Recognition of a TonB C-terminal domain-containing protein by a minibinder

An exposed strand edge offers backbone hydrogen bonds, while the helices beside it may mix nonpolar side chains with charges that are costly to strip of water. A TonB C-terminal domain-containing protein from Bacteriovoracales presented both kinds of surface, and a 93-residue minibinder had to satisfy them together.

The target sequence: MKVLALLLLVSCSTFEKRDQARDLQSQMLRALNEKSPEFANCAKEHNLFKELGNDRVRVVLDLDINSKGQVEKFKIDNQQYPRKFVDCMFSVADLIIFPKLEKDQVVELTQPFIFSK

The starting binder: MKLKKIKEYKKNGKIYFFIPVKNQPPDKLESYGLILSKEDGKYKVFKSTSKVKEDEDGEFDQVFKLEDLEFDSEKEAEDYYNKYKKELLEKFQ

Initially, binder strand 5 paired with the target strand from P112 to S116, while other strands and a loop covered the target's helical residues from L29 to E45. All structures and binding effects described here came from computation, not experiment. Each mutant was built on, and compared with, the best design so far, called the current lead.

The mutation D61I replaced a strand 5 aspartate that lay against target F113 and shared backbone hydrogen bonds with P112 and I114. The target was predicted to find this mutant a far tighter partner, and it became the current lead. Isoleucine kept those contacts and reached target L29, L32, N33 and Q111. This partly nonpolar junction of helix and strand probably suited a hydrocarbon better than a carboxylate.

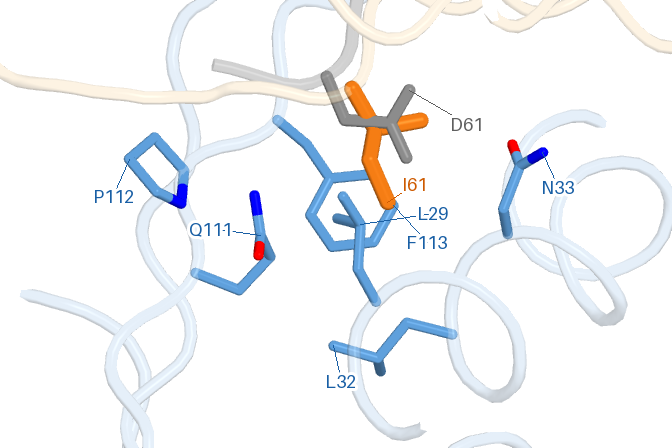
D61I near target L29, L32, N33 and F113, with the old side chain gray, the new one orange and target residues blue. Here and below, any dashes link polar atoms that lie close in one sampled model; the description keeps to bonds found in a majority of the models.

Y9H+K14I changed a strand 1 tyrosine hydrogen-bonded to target E38 and a strand 2 lysine paired with target E45. The modelled binder gripped the target far worse. Neither new residue kept a steady contact, and salt bridges from binder K11 and E39 also disappeared. Loss of this polar network probably mattered, although neither mutation was tested alone.

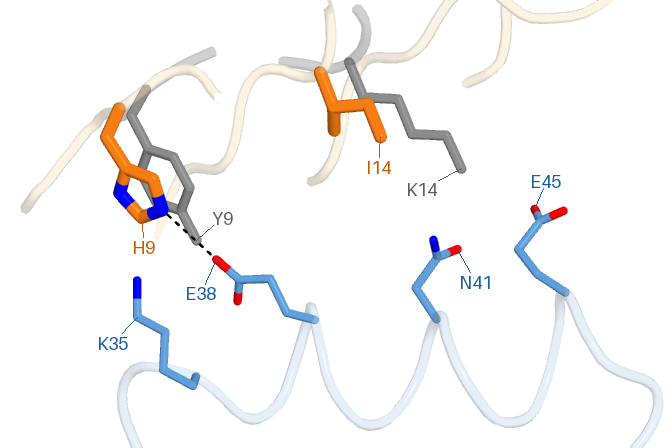
Y9H+K14I near target K35, E38, N41 and E45.

E59K+Q62N altered strand 5, where the E59 backbone bonded to target Q111, and Q62 met target I114 and S116. Predicted association was favored over the current lead, and both mutations were carried forward. K59 had no steady partner, but N62 bonded to target Q111, touched F113 and took over the backbone pairing with P112 and I114 from binder I61. The strand had apparently slid by one residue, perhaps into a better fit, though neither mutation could be credited separately.

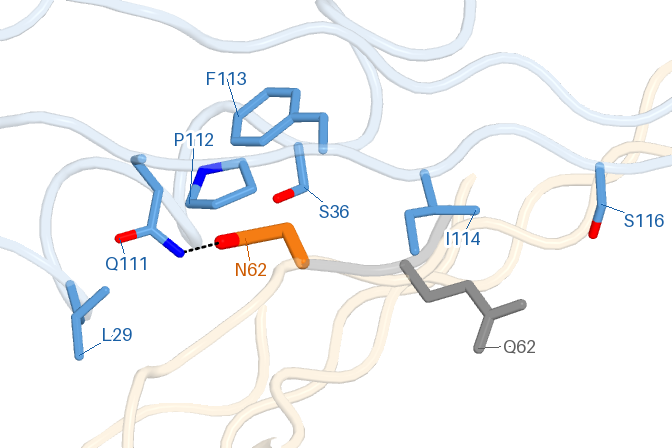
Q62N near target Q111, P112, F113 and I114.

In E30D+I61L, the strand 3 glutamate had bonded through its backbone to target N33, and the isoleucine had rested against target P112 and I114. Computed affinity held steady, and the current lead stood. D30 lost contact, while L61 reclaimed the backbone pairing and met target L29, L32, N33 and F113. The alternative strand alignments may have offered comparable packing.

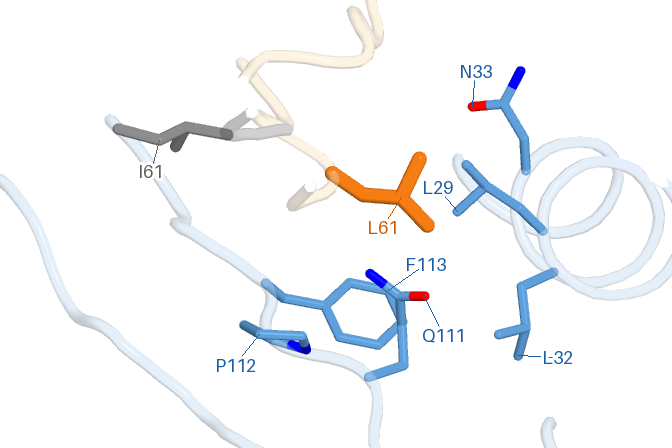
I61L near target L29, L32, N33 and F113, with the old binder overlaid on the new pose.

F60S removed a strand 5 ring that lay against target Q25 and L29, at a position whose backbone bonded to target Q111. Binding was predicted to stay flat, and the mutation was not kept. Serine touched target P112, and binder D57 gained a salt bridge with target R58. Either the ring contributed little or the new contacts compensated.

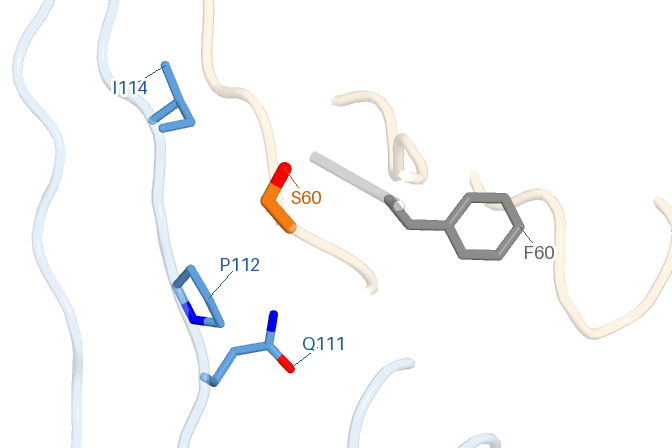
F60S near target Q111, P112 and I114, with the old binder overlaid on the new pose.

I61A+K65R shortened the isoleucine beside target P112 and I114 and replaced a strand 5 lysine bonded to the target K117 backbone. Relative to the current lead, the pair seemed to strongly disfavor complex formation in the model. A61 paired with the target strand and touched F113, while R65 only grazed target S116 and K117. Lost nonpolar bulk, the lost lysine bond or both could have been responsible.

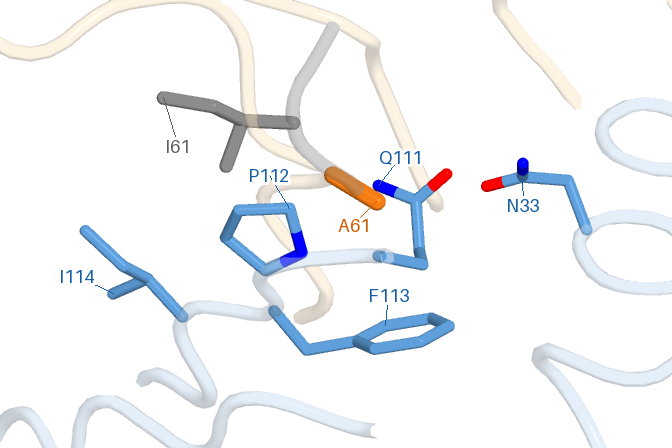
I61A near target N33, P112, F113 and I114.

F46H exchanged a strand 4 phenylalanine that covered target A40 and K44. The target was expected to find this binder a looser partner. Histidine retained only the contact with target K44, suggesting that a smaller, more polar ring covered the alanine methyl group poorly.

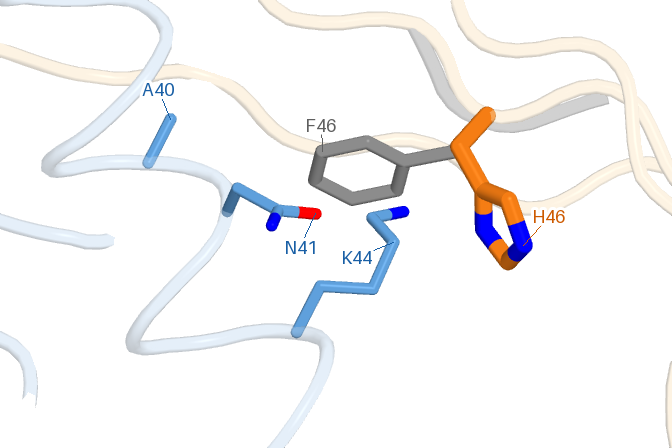
F46H near target A40, N41 and K44.

Y32F+L66K changed a strand 3 tyrosine that brushed target P37 and a strand 5 leucine nestled among target A40, F49 and F115. The predicted grip was far worse. No reliable bound arrangement emerged, so new contacts could not be assigned. Placing a charge in a nonpolar patch was a plausible cause, but Y32F could not be excluded.

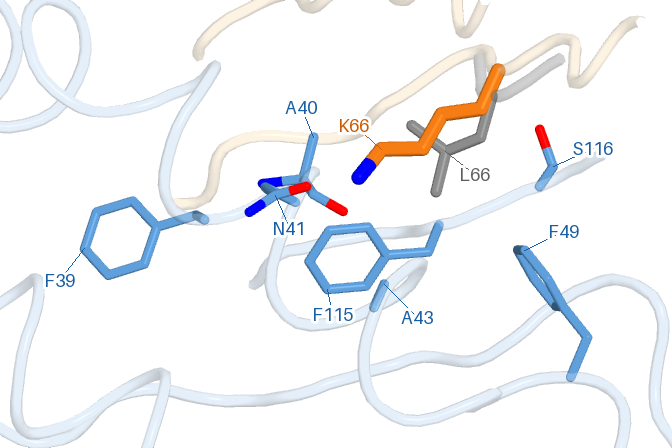
L66K near target A40, F49 and F115, with the mutant overlaid on the earlier design's pose.

F60Y+L66A added a hydroxyl to the ring beside target Q25 and L29 and trimmed the leucine contacting target A40, F49 and F115. Computed association was strongly disfavored relative to the current lead. Y60 preserved the old contacts, whereas A66 kept only its backbone bond to target S116. The missing leucine packing was therefore the likelier cause, though it was not isolated.

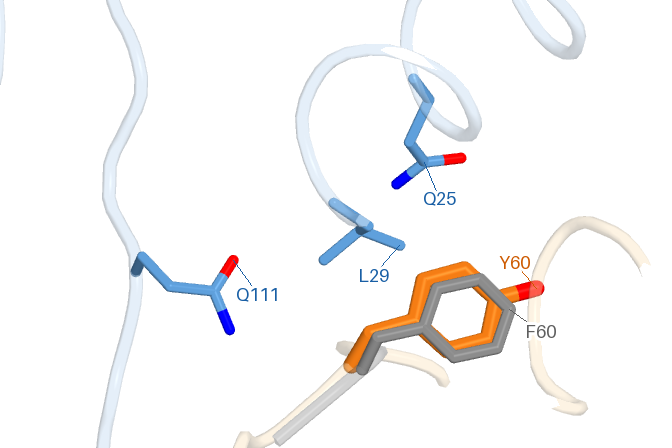
F60Y near target Q25, L29 and Q111.

I35P+D68N replaced a strand 3 isoleucine touching target N41 and a strand 5 aspartate in glancing contact with target K44. Predicted affinity fell. P35 lost contact and N68 remained marginal, although binder Y16 and S31 gained hydrogen bonds to the target. Proline, which lacks a backbone hydrogen-bond donor, may have disturbed the strand, and removing a negative charge near a lysine may also have contributed.

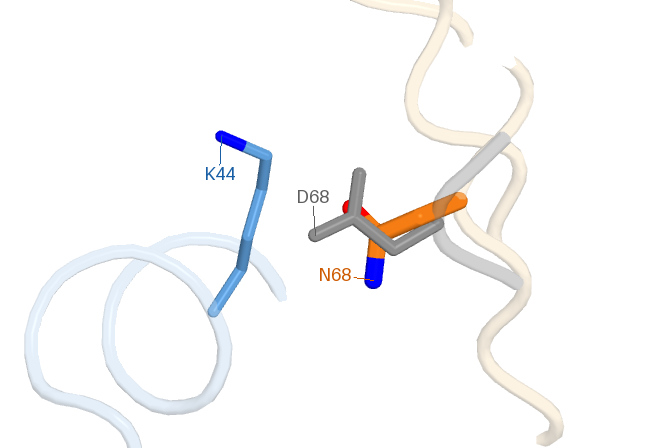
D68N near target K44.

F64W enlarged a strand 5 ring seated among target S36, F39, A40, F113 and F115, where the binder backbone paired with target I114 and S116. Modelled binding went down. Tryptophan retained all these contacts and added hydrogen bonding to target S36, so the contacts did not explain the result. Crowding by the larger ring was one possibility.

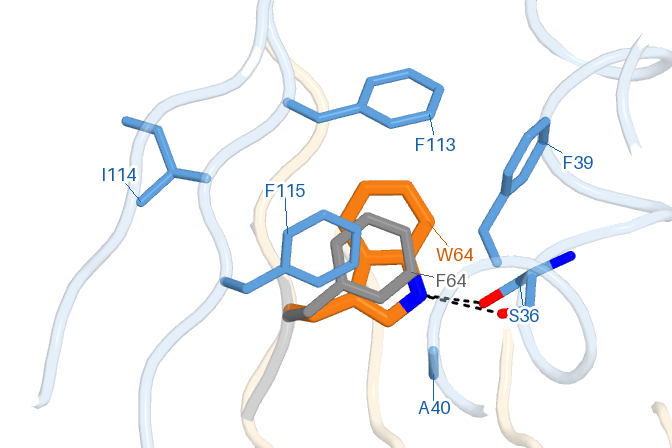
F64W near target S36, F39, A40, F113 and F115.

K14N+F64Y replaced the lysine paired with target E45 and the ring lodged beside target F39, F113 and F115. In the model, the combination seemed to disfavor complex formation. N14 merely brushed target N41, Y64 touched only target S116, and binder E39 lost its salt bridge to target K44. On this mutant's evidence, either lost charge pairing or lost aromatic packing could have been responsible.

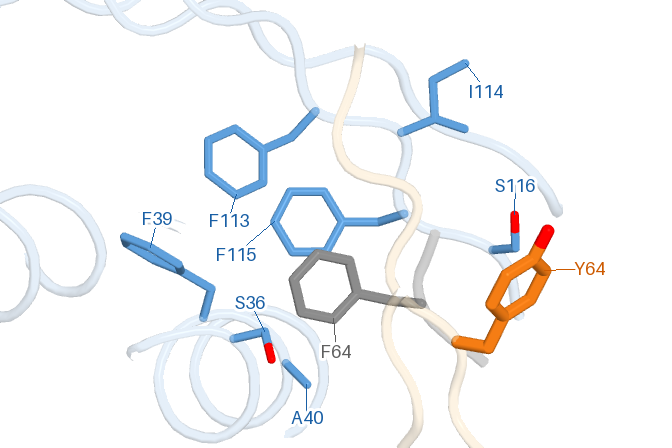
F64Y, within the double mutant, near target F39, F113, F115 and S116.

F64Y alone changed the same ring, between the target helix and strand, while leaving binder K14 intact. The target was predicted to find it an essentially unchanged partner, and the current lead stood. Y64 again touched only target S116, so the contacts left this tolerance unexplained. The comparison implicated K14N in the preceding decline, at least in combination with tyrosine.

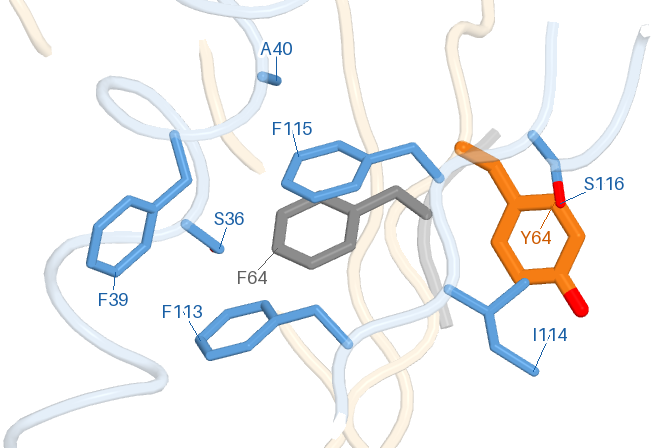
F64Y alone near target F39, F113, F115 and S116.

P20I+P26L replaced a strand 2 proline against target E34 and a loop proline against target S26 and L29. The modelled binder gripped the target better and became the current lead. Both positions kept their partners, with I20 adding target P37 and L26 adding target R30, although binder L29 lost touch with target L29. Broader coverage of the helical surface or a less constrained backbone may have helped, with the individual contributions unresolved.

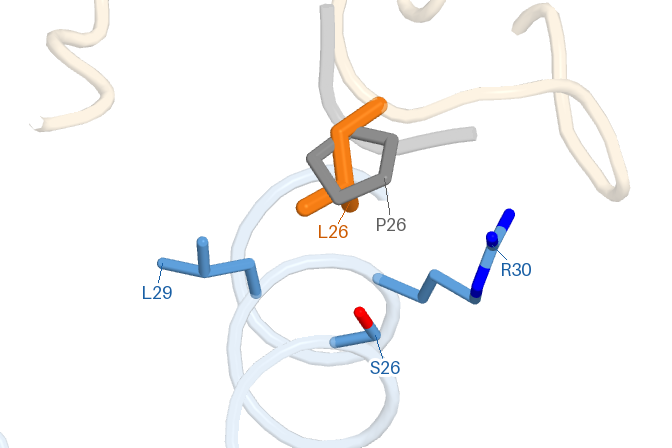
P26L near target S26, L29 and R30.

L66D put an aspartate in place of the leucine that met target A40, F49 and F115 and paired with the S116 backbone. Predicted association was strongly disfavored. The binder adopted a different pose, with D66 forming a salt bridge to target R22. Together with the lysine and alanine mutants, this suggested that the original patch required nonpolar bulk.

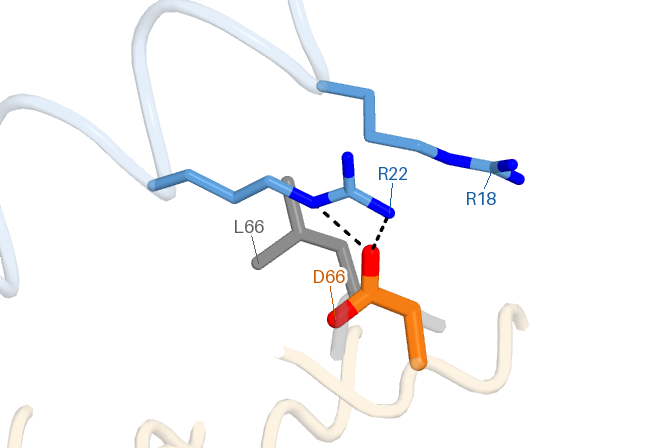
L66D near target R18 and R22, with the old binder overlaid on the new pose.

F60E introduced a charge where phenylalanine now touched target L29 and bonded through its backbone to target Q111. Computed affinity held steady, and the mutation was not kept. Glutamate preserved both interactions, probably because neither required a ring, although binder L26 lost target R30 and binder I61 lost target I114.

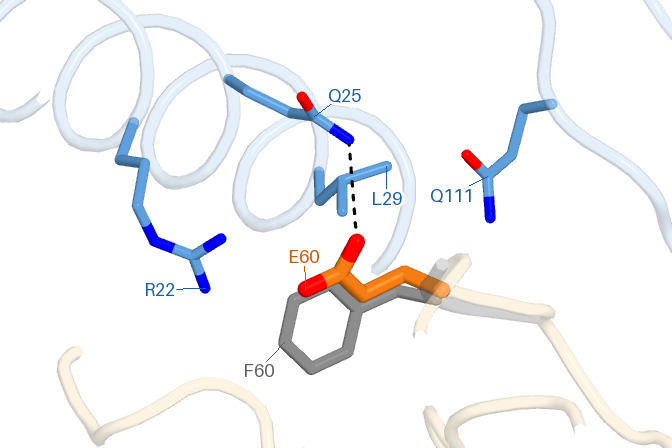
F60E near target R22, Q25, L29 and Q111.

F60W placed a larger ring at that same position beside target L29 and Q111. Binding was predicted to stay flat, leaving the current lead in place. Tryptophan kept the same contacts as glutamate, with the same losses elsewhere. Such indifference to size and charge suggested a peripheral side chain.

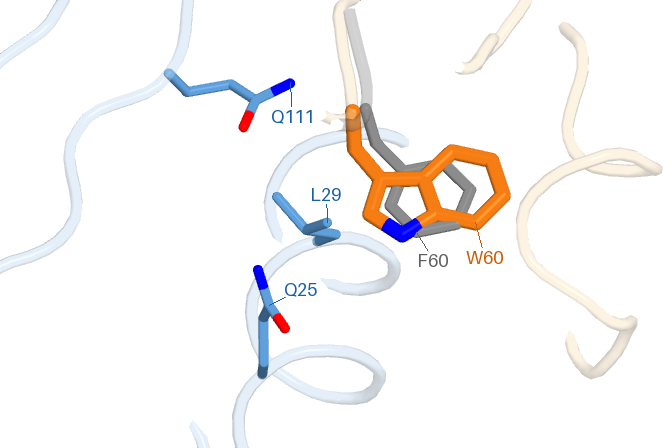
F60W near target Q25, L29 and Q111.

K22R+L26Q altered the loop, where lysine paired with target E34 and leucine lay along target S26, L29 and R30. The pair seemed to leave modelled complex formation unaffected and was not adopted. R22 sat near the like charge of target R30, and Q26 had no steady partner. A new salt bridge from binder D27 to target R30, among other rearrangements, may have offset the losses.

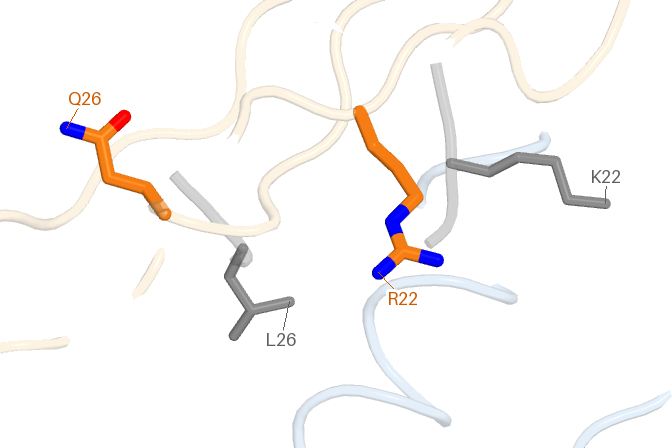
K22R+L26Q, with the old binder overlaid on the new pose and no target residue near enough to draw.

I20L moved the branch point of the strand 2 side chain touching target E34 and P37. The target was expected to find this an equivalent partner, and isoleucine was retained. L20 touched only target E34, and binder F46 and L66 lost target A40. New contacts from binder Y16 to target N41 and E45 possibly compensated.

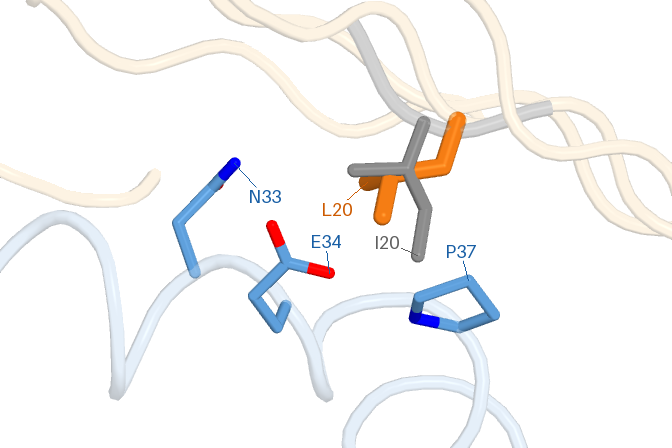
I20L near target N33, E34 and P37.

The best design overall carried P20I+P26L+E59K+D61I+Q62N. It was predicted to bind far better than the starting binder, with a confidently modelled interface.

Its sequence: MKLKKIKEYKKNGKIYFFIIVKNQPLDKLESYGLILSKEDGKYKVFKSTSKVKEDEDGKFINVFKLEDLEFDSEKEAEDYYNKYKKELLEKFQ

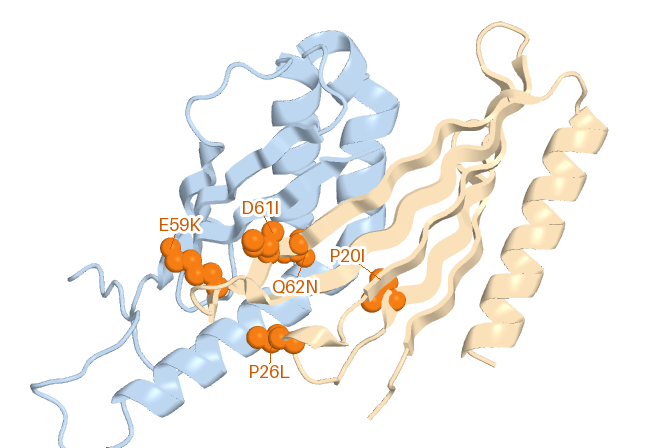
The whole final complex, with the target pale blue, the binder pale orange and side chains that differ from the start as orange spheres.

The predictions favored a binder whose strand 5 paired with target P112, I114 and S116 through N62, F64 and L66, while filling the adjacent surface with nonpolar side chains. Binder position 61 did best with isoleucine or leucine, and position 66 with leucine against target A40, F49 and F115. Phenylalanine suited position 46, and position 64 accepted phenylalanine or tyrosine. Along the target helices, the models favored keeping binder K14 opposite target E45. The binder pairs I20 with L26 and K59 with N62 each helped as a unit, although positions 20 and 26 tolerated other residues and position 60 varied widely without predicted effect.

The predictions argued against aspartate at binder positions 61 and 66, histidine at 46 and tryptophan at 64. Less certainly, because the evidence came from paired mutations, they also discouraged alanine at 61 or 66, lysine at 66, proline at 35, and removal of the polar contacts to target E38 and E45.